# Mutating a minibinder against a universal stress protein

The target is a nucleotide-binding universal stress protein of the UspA family.

Target sequence: MYTDILLPTDGTKGTKRAVAHAVELAAAHDATLHALYVVDTGQMGFVAIPGDIGETKDRLKKRGETVLGDVVADAEAAGVDCVTTVASGIPEEEILEYVDEHHVDLIVMGKRGMLDPDRHLLGSTTNRVLKQTGIPVQAV

Starting binder: SSEEYKLLKYYYEQIYYYAIRLIKVLFKMYELDEEYDDDSPEYIEEYEYLYDQFQYYNTTGNRYYQLYLNLLRKIQ

Backbone model:
Amino acid sequence: MYTDILLPTDGTKGTKRAVAHAVELAAAHDATLHALYVVDTGQMGFVAIPGDIGETKDRLKKRGETVLGDVVADAEAAGVDCVTTVASGIPEEEILEYVDEHHVDLIVMGKRGMLDPDRHLLGSTTNRVLKQTGIPVQAV
Amino acid sequence: SSEEYKLLKYYYEQIYYYAIRLIKVLFKMYELDEEYDDDSPEYIEEYEYLYDQFQYYNTTGNRYYQLYLNLLRKIQ
Repeated sequence: MYTDILLPTDGTKGTKRAVAHAVELAAAHDATLHALYVVDTGQMGFVAIPGDIGETKDRLKKRGETVLGDVVADAEAAGVDCVTTVASGIPEEEILEYVDEHHVDLIVMGKRGMLDPDRHLLGSTTNRVLKQTGIPVQAV
Repeated sequence: SSEEYKLLKYYYEQIYYYAIRLIKVLFKMYELDEEYDDDSPEYIEEYEYLYDQFQYYNTTGNRYYQLYLNLLRKIQ
């Protein structure tokens, strides 16, 4: 019986199956859904340096808020309590920290993100989470 | 020194230049994802183009970032 399910998502079609799956699982287990959007400052670390591109960086944060708002709408339609977080950092580190801090007992995530060009391989973040976490992961 | 400060400023300007362009390319990739199916020829061709641009801007921007950090540590 899962109680706290983590759903990392970048809002792209590649992760939308994971969103649908996580909502269904949360409903079935009467679990809280934790939706997490990470602004990747690991791969794109240098974008954090210029203070005067703040408007451009705000677009990334605002996209995250929109993506998570769509997840909340889906969760509410299914009667699922949903908590959202927009974080900045290295995606797998933020995911693993979130798991520990919020006592997450299942991760549901996409097989690939927008920046994973090889459709035959798990994405880099998904691979790193699978190798480093001690809780179940469902890659959808 | 004044010359080190000028070089820091140059590296910062390069970081700024590539950061703006990287984020713009990323949003073009999000727009592509919203507009076309992943299986379509339009998506596949444009994704490869945009991903190559992303990699160029990201690699180059990170290069200037490392130069900037190295110089900053040296003078501080």

All structures and binding outcomes here are computational predictions, not measurements.

## 1. L72K

Binder Leu72, in helix 2, makes no lasting contact with the target. What does lysine do here?

Prediction: Binding is expected to match that of the starting design, which remains the reference, the best design so far. Lys72 also stays clear of the target, which probably explains the indifference.

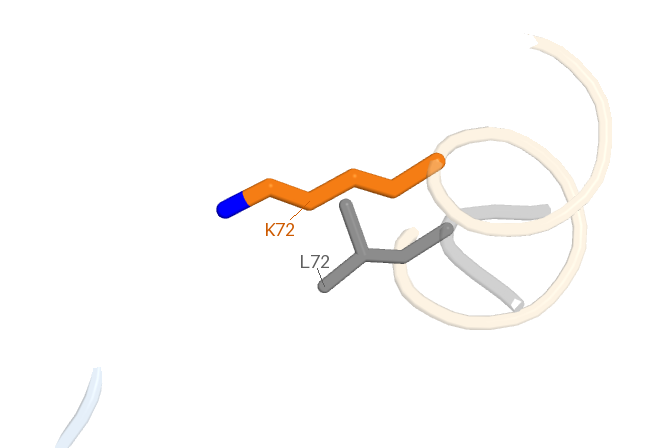
L72K, with the old side chain gray and the new one orange; target residues, blue in close-ups, are too distant to appear. Only one of the repeated predictions is pictured each time, with dashes for its possible hydrogen bonds; some don't hold up in repeat predictions, and the text doesn't count them.

## 2. Y47F

Binder Tyr47, in helix 2, rests against target Met114 and Pro117 and hydrogen-bonds to the Met114 backbone. Does removing its hydroxyl matter?

Prediction: Little change in binding is expected, and the reference stays. Phe47 loses the hydrogen bond but keeps both packing partners, suggesting that the hydroxyl is dispensable.

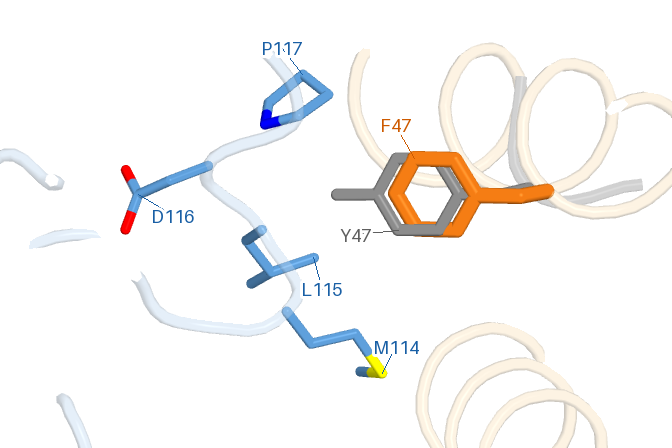
Y47F beside target Met114, Leu115, Asp116 and Pro117.

## 3. L26Y/Y47K

Binder Leu26, in helix 1, touches target Met44, while binder Tyr47 lies against target Met114 and Pro117. How do tyrosine and lysine fare in their places?

Prediction: This mutant is predicted to weaken binding greatly and is dropped. Tyr26 hydrogen-bonds to target Tyr37 and touches Met44, Leu60 and Leu115. Lys47 trades the old packing for a salt bridge to target Asp118. The new polar contacts may not repay the lost ring, or Tyr26 may crowd its site.

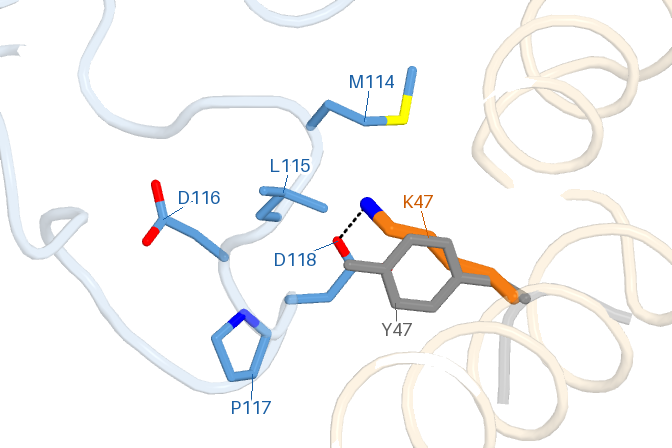
Y47K with the target loop from Met114 to Asp118.

## 4. F27I/Y30M

In helix 1, binder Phe27 contacts target Arg59, Leu60 and Arg63, and binder Tyr30 contacts target Thr12, Arg63 and Met114. What follows when both rings are replaced?

Prediction: The pair is expected to hurt badly, so the reference stands. Ile27 no longer reaches target Leu60, while Met30 gains it but loses Thr12. Broad rings may cover the target's arginines better, although the two effects cannot be separated.

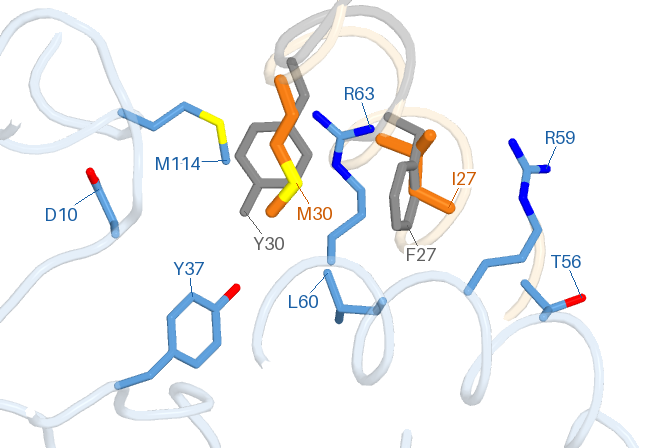
F27I/Y30M near target Arg59, Leu60, Arg63 and Met114.

## 5. I23A/D33E

Binder Ile23, in helix 1, meets target Val47, Thr56 and Leu60. Further along, Asp33 touches target Thr12 and Met114 and holds Lys13 through hydrogen bonds and a salt bridge. What if the first shrinks and the second lengthens?

Prediction: Binding is predicted to weaken, and neither mutation is kept. Ala23 reaches only target Thr56, and Glu33 loses the salt bridge and a hydrogen bond. Either thinner hydrophobic packing or a misplaced carboxylate could be responsible.

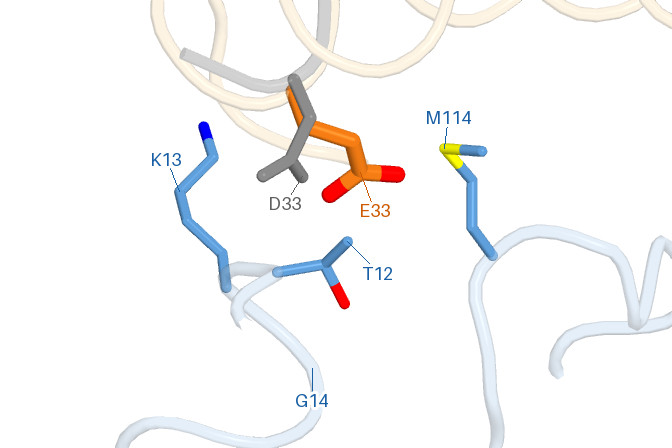
D33E beside target Thr12, Lys13, Gly14 and Met114.

## 6. Y16K/I23V

Binder Tyr16, in helix 1, lies on target Pro50, Asp52 and Ile53, and binder Ile23 on target Val47, Thr56 and Leu60. What do lysine and valine bring?

Prediction: Together they are expected to help, and this mutant becomes the reference. Lys16 forms a salt bridge with target Asp52 and still touches Ile53, while Val23 retains target Thr56 and Leu60. Charge pairing with little loss of packing is a plausible reason, but neither mutation is tested alone.

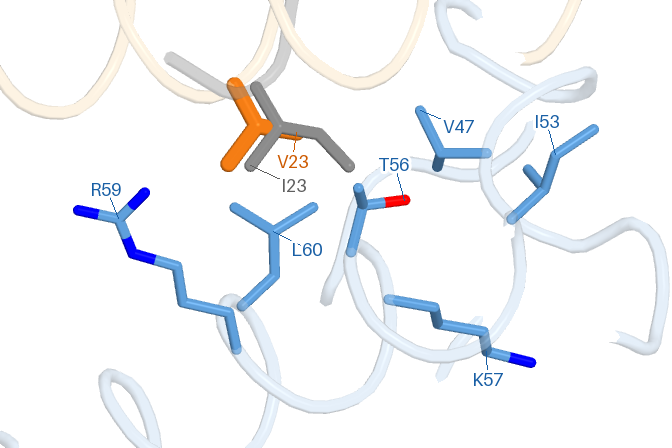
I23V among target Val47, Thr56, Arg59 and Leu60.

## 7. D37L/Y51M

Asp37, in the binder's loop, only brushes target Lys13. Binder Tyr51, in helix 2, sits against target Leu115 and Pro117. How do leucine and methionine compare?

Prediction: They are predicted to weaken binding sharply and are discarded. The mutant cannot be placed reliably on the target, so contacts offer no explanation.

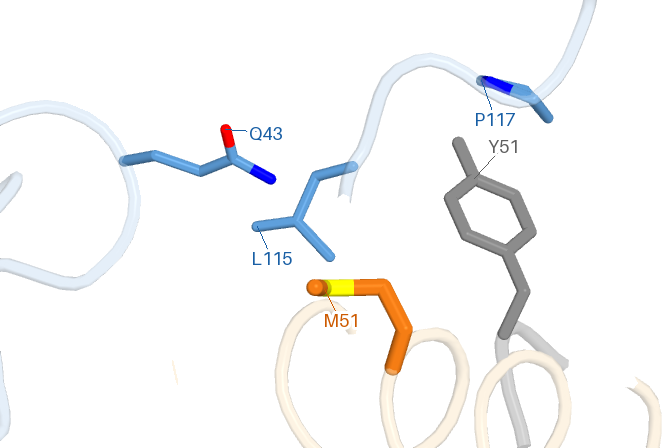
Y51M overlaid on the reference pose, with target Gln43, Leu115 and Pro117.

## 8. Y65H

Binder Tyr65, in helix 2, touches target Gly45, Phe46 and Ile49. What is the effect of a smaller ring?

Prediction: Predicted binding stays about level, and the reference is unchanged. His65 gives up target Gly45 but still meets Phe46 and Ile49, which appears sufficient.

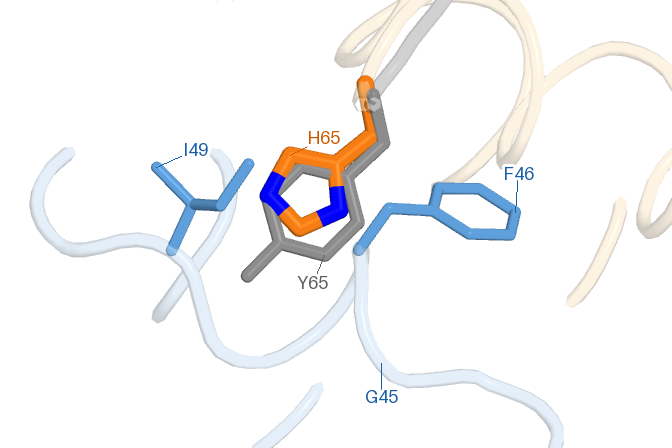
Y65H beside target Gly45, Phe46 and Ile49.

## 9. D38W/F54V

Binder Asp38, in the loop, hydrogen-bonds through its backbone to target Arg119. Binder Phe54, in helix 2, contacts target Met44 and Leu115. What happens when one site gains a ring and the other loses one?

Prediction: The pair is expected to be roughly neutral and is not adopted. Trp38 leans on target Arg119 without the hydrogen bond, and Val54 keeps only target Leu115. Both may be tolerated, or their effects may cancel.

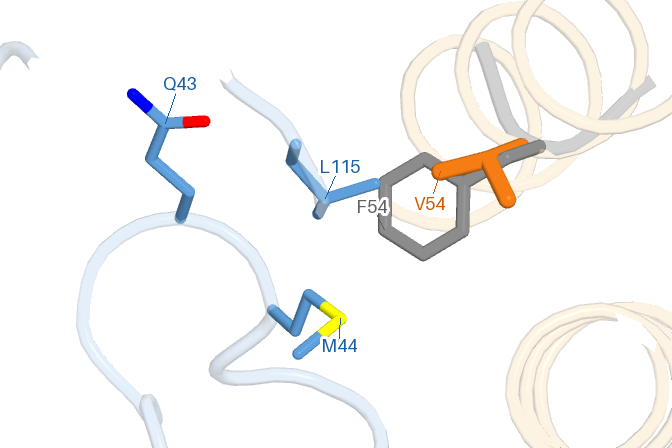
F54V near target Gln43, Met44 and Leu115.

## 10. N62Q

Binder Asn62, in helix 2, hydrogen-bonds to the backbone of target Gln43 and touches Phe46. Does a longer amide make a difference?

Prediction: No appreciable shift in binding is predicted, so asparagine stays. Gln62 makes the same contacts, presumably flexing to accommodate its extra carbon.

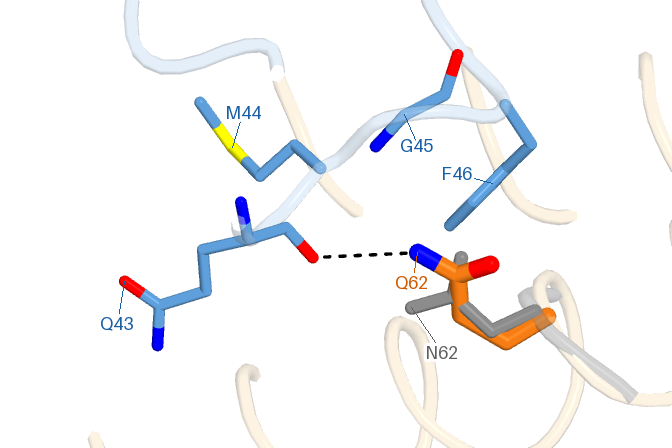
N62Q with target Gln43, Met44, Gly45 and Phe46.

## 11. Y30R/Q55Y

Binder Tyr30 sits among target Thr12, Arg63 and Met114, whereas binder Gln55, in helix 2, grazes target Gln43. How do arginine and tyrosine perform?

Prediction: This mutant is expected to hurt binding and is set aside. Arg30 keeps target Met114 and hydrogen-bonds to Tyr37, but lies close to the positive Arg63. Tyr55 finds no stable partner. Charge repulsion is a likely contributor, though it is not isolated here.

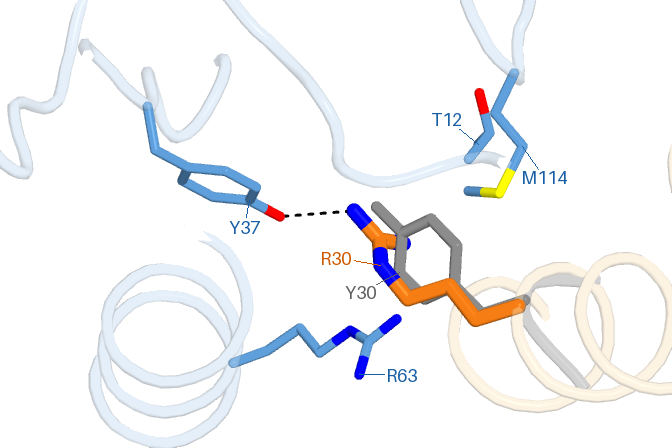
Y30R among target Thr12, Tyr37, Arg63 and Met114.

## 12. Y18L

In the reference, binder Tyr18 of helix 1 makes only glancing contact with target Phe46. What does leucine change?

Prediction: Binding is expected to remain much the same, and the reference holds. Leu18 also just skims target Phe46, consistent with a peripheral position.

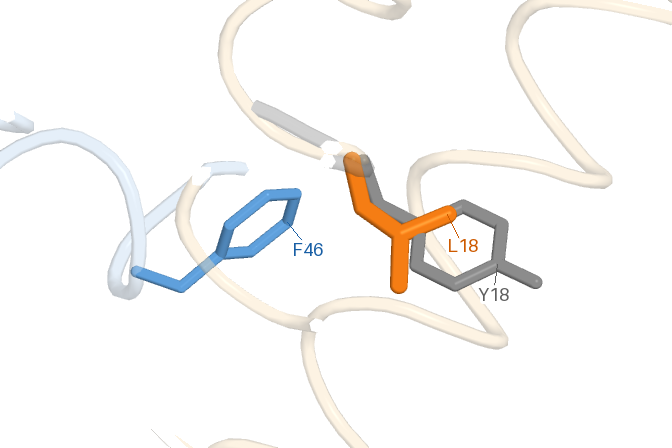
Y18L next to target Phe46.

## 13. V23Q/F27R

Binder Val23 touches target Thr56 and Leu60, and binder Phe27 covers target Arg59, Leu60 and Arg63. What if both become polar?

Prediction: The mutations are predicted to weaken binding and are not retained. Gln23 meets target Thr56 and Arg59, while Arg27 has no persistent contact. Neither now covers the target's hydrophobic Leu60, and its nearby arginines may repel Arg27.

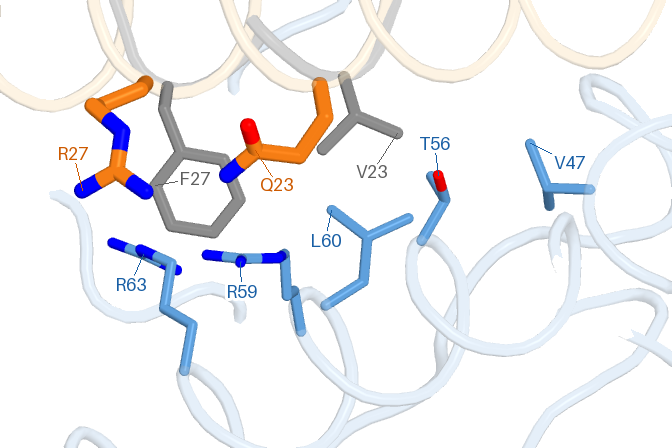
V23Q/F27R near target Thr56, Arg59, Leu60 and Arg63.

## 14. L22F/E46M

Binder Leu22, in helix 1, nestles against target Met44 and Phe46. Binder Glu46, in helix 2, has no regular target partner. How do phenylalanine and methionine fare?

Prediction: The combination is expected to hurt, leaving the reference in place. Phe22 keeps the same partners and binder Met46 gains none, but binder Tyr12 and Ile15 lose target Ile53. The larger ring may shift how helix 1 sits.

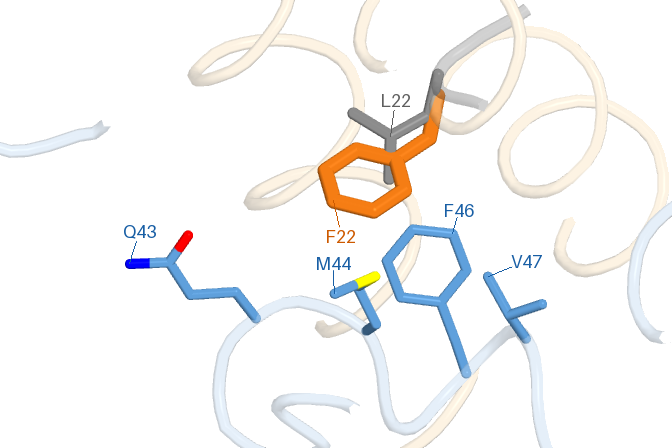
L22F with target Gln43, Met44, Phe46 and Val47.

## 15. Y51F

Binder Tyr51 rests on target Leu115 and Pro117. Does its hydroxyl count?

Prediction: Binding is predicted to be essentially unchanged, so tyrosine stays. Phe51 preserves both contacts, suggesting that the ring supplies the packing.

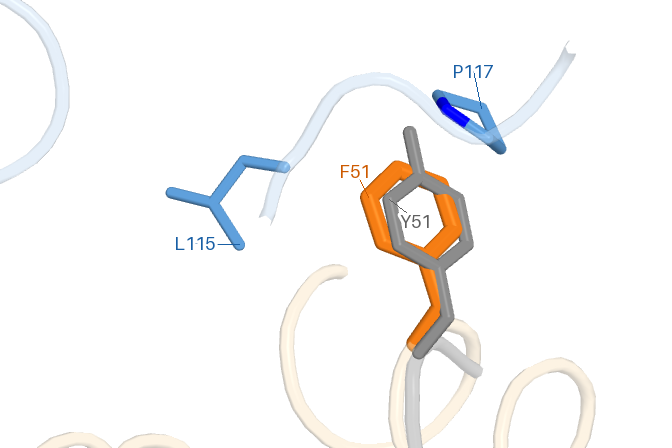
Y51F beside target Leu115 and Pro117.

## 16. L22F

Binder Leu22 contacts target Met44 and Phe46. What does phenylalanine do on its own?

Prediction: L22F alone is predicted to weaken binding and is rejected. Phe22 keeps both partners, yet binder Tyr12, Val23 and Leu26 lose target Ile53, Leu60 and Met44, respectively. Extra bulk probably disturbs packing along the helix, which could also account for mutant 14.

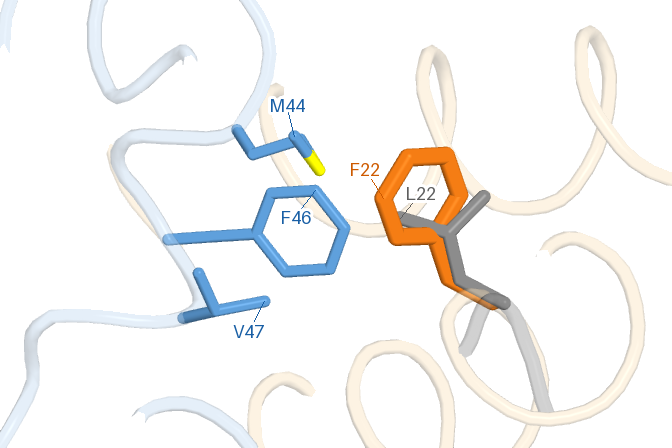
L22F against target Met44, Phe46 and Val47.

## 17. N58L/T60N/Y65H

In binder helix 2, Asn58 hydrogen-bonds to the backbone of target Gln43, and Tyr65 touches target Gly45, Phe46 and Ile49. Binder Thr60 has no sustained contact. What comes of changing all three?

Prediction: The trio is predicted to strengthen binding and becomes the reference. Leu58 exchanges the hydrogen bond for packing against target Gln43, Met44 and Phe46. Asn60 remains unengaged, and His65 keeps target Phe46 and Ile49. Since Y65H alone is about neutral, added hydrophobic contact at 58 is a reasonable guess, but the gain belongs to the set.

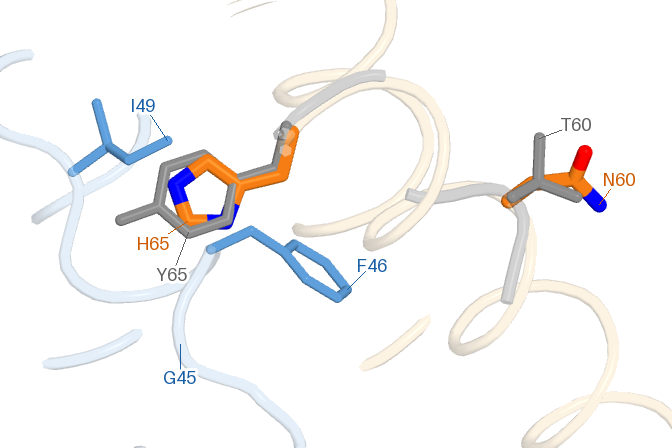
T60N/Y65H with target Gly45, Phe46 and Ile49.

## 18. I15V/V23H

In helix 1, binder Ile15 contacts target Phe46, Ile49 and Ile53, and binder Val23 contacts target Thr56 and Leu60. What results from trimming one and giving the other a ring?

Prediction: This mutant is expected to hurt severely and is dropped. Val15 loses target Ile53, as do binder Tyr12 and Lys16. His23 touches target Val47 and Thr56 but not Leu60. Uncovering Ile53 and placing a polar ring at a largely hydrophobic site may both contribute.

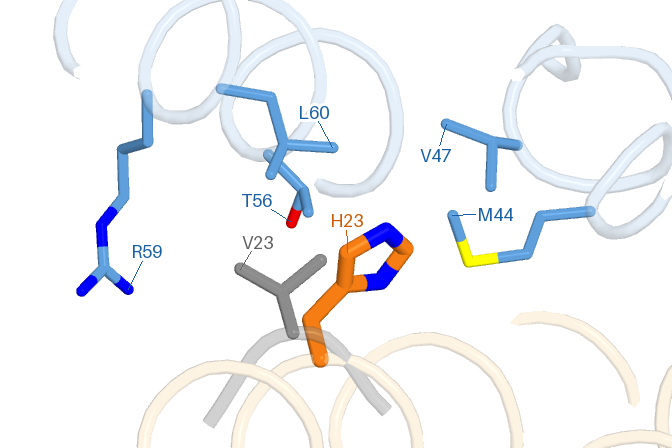
V23H among target Met44, Val47, Thr56, Arg59 and Leu60.

## 19. K24D

Binder Lys24, in helix 1, scarcely reaches target Arg59. What does reversing its charge do?

Prediction: K24D is expected to help and is carried forward. Asp24 forms a salt bridge with target Arg59, which binder Val23 now also touches. Replacing a like charge with an opposite one probably explains the gain.

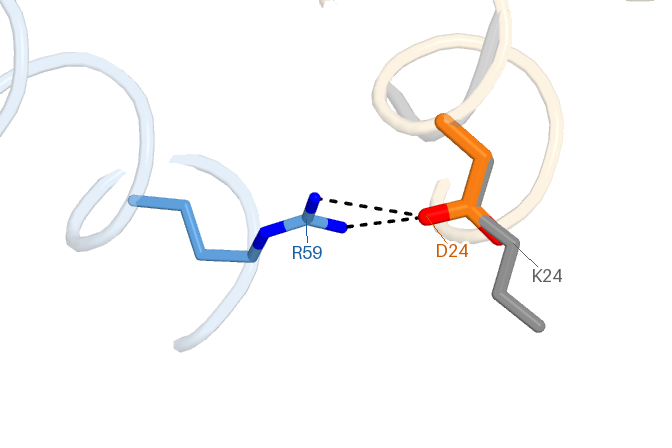
K24D beside target Arg59.

## What this target wants from a binder

The best design carries Y16K/I23V/K24D/N58L/T60N/Y65H. It is predicted to bind far more strongly than the starting design, with a confidently modelled interface.

Final binder: SSEEYKLLKYYYEQIKYYAIRLVDVLFKMYELDEEYDDDSPEYIEEYEYLYDQFQYYLTNGNRYHQLYLNLLRKIQ

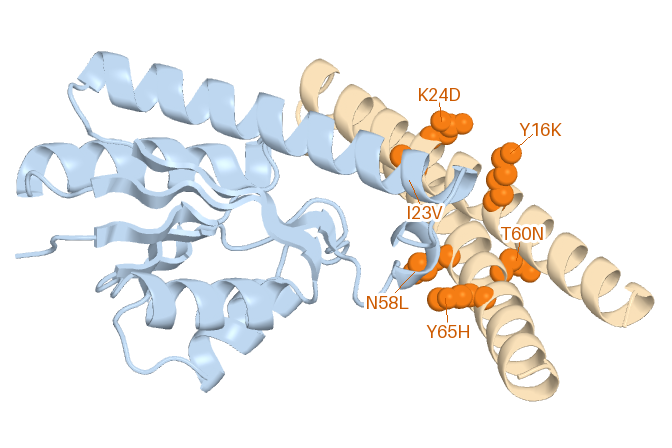
The final complex, with the target pale blue, the binder pale orange and the mutated side chains as orange spheres.

The predictions favor a hydrophobic face along binder helix 1. Ile15 covers target Phe46, Ile49 and Ile53, leucine suits position 22 against target Met44 and Phe46, and a compact, branched side chain at 23 meets target Leu60. Aromatic rings at binder positions 27 and 30 appear to suit the surface around target Arg63. Of these preferences, only leucine over phenylalanine at 22 rests on a single mutation.

Around that face, complementary charges are favored: aspartate at 24 for target Arg59 and, less certainly, lysine at 16 for target Asp52 and aspartate at 33 beside target Lys13.

On binder helix 2, rings at 47 and 51 cover target Met114, Leu115 and Pro117, and either can spare its hydroxyl. Leucine at 58, an amide at 62 and tyrosine or histidine at 65 gather around target Phe46.

The predictions argue against extra bulk at 22 and positive charge facing target Arg59 or Arg63. Combined mutants also caution against alanine or polar residues at 23, shortening Ile15, and removing the rings at 27, 30, 47 or 51.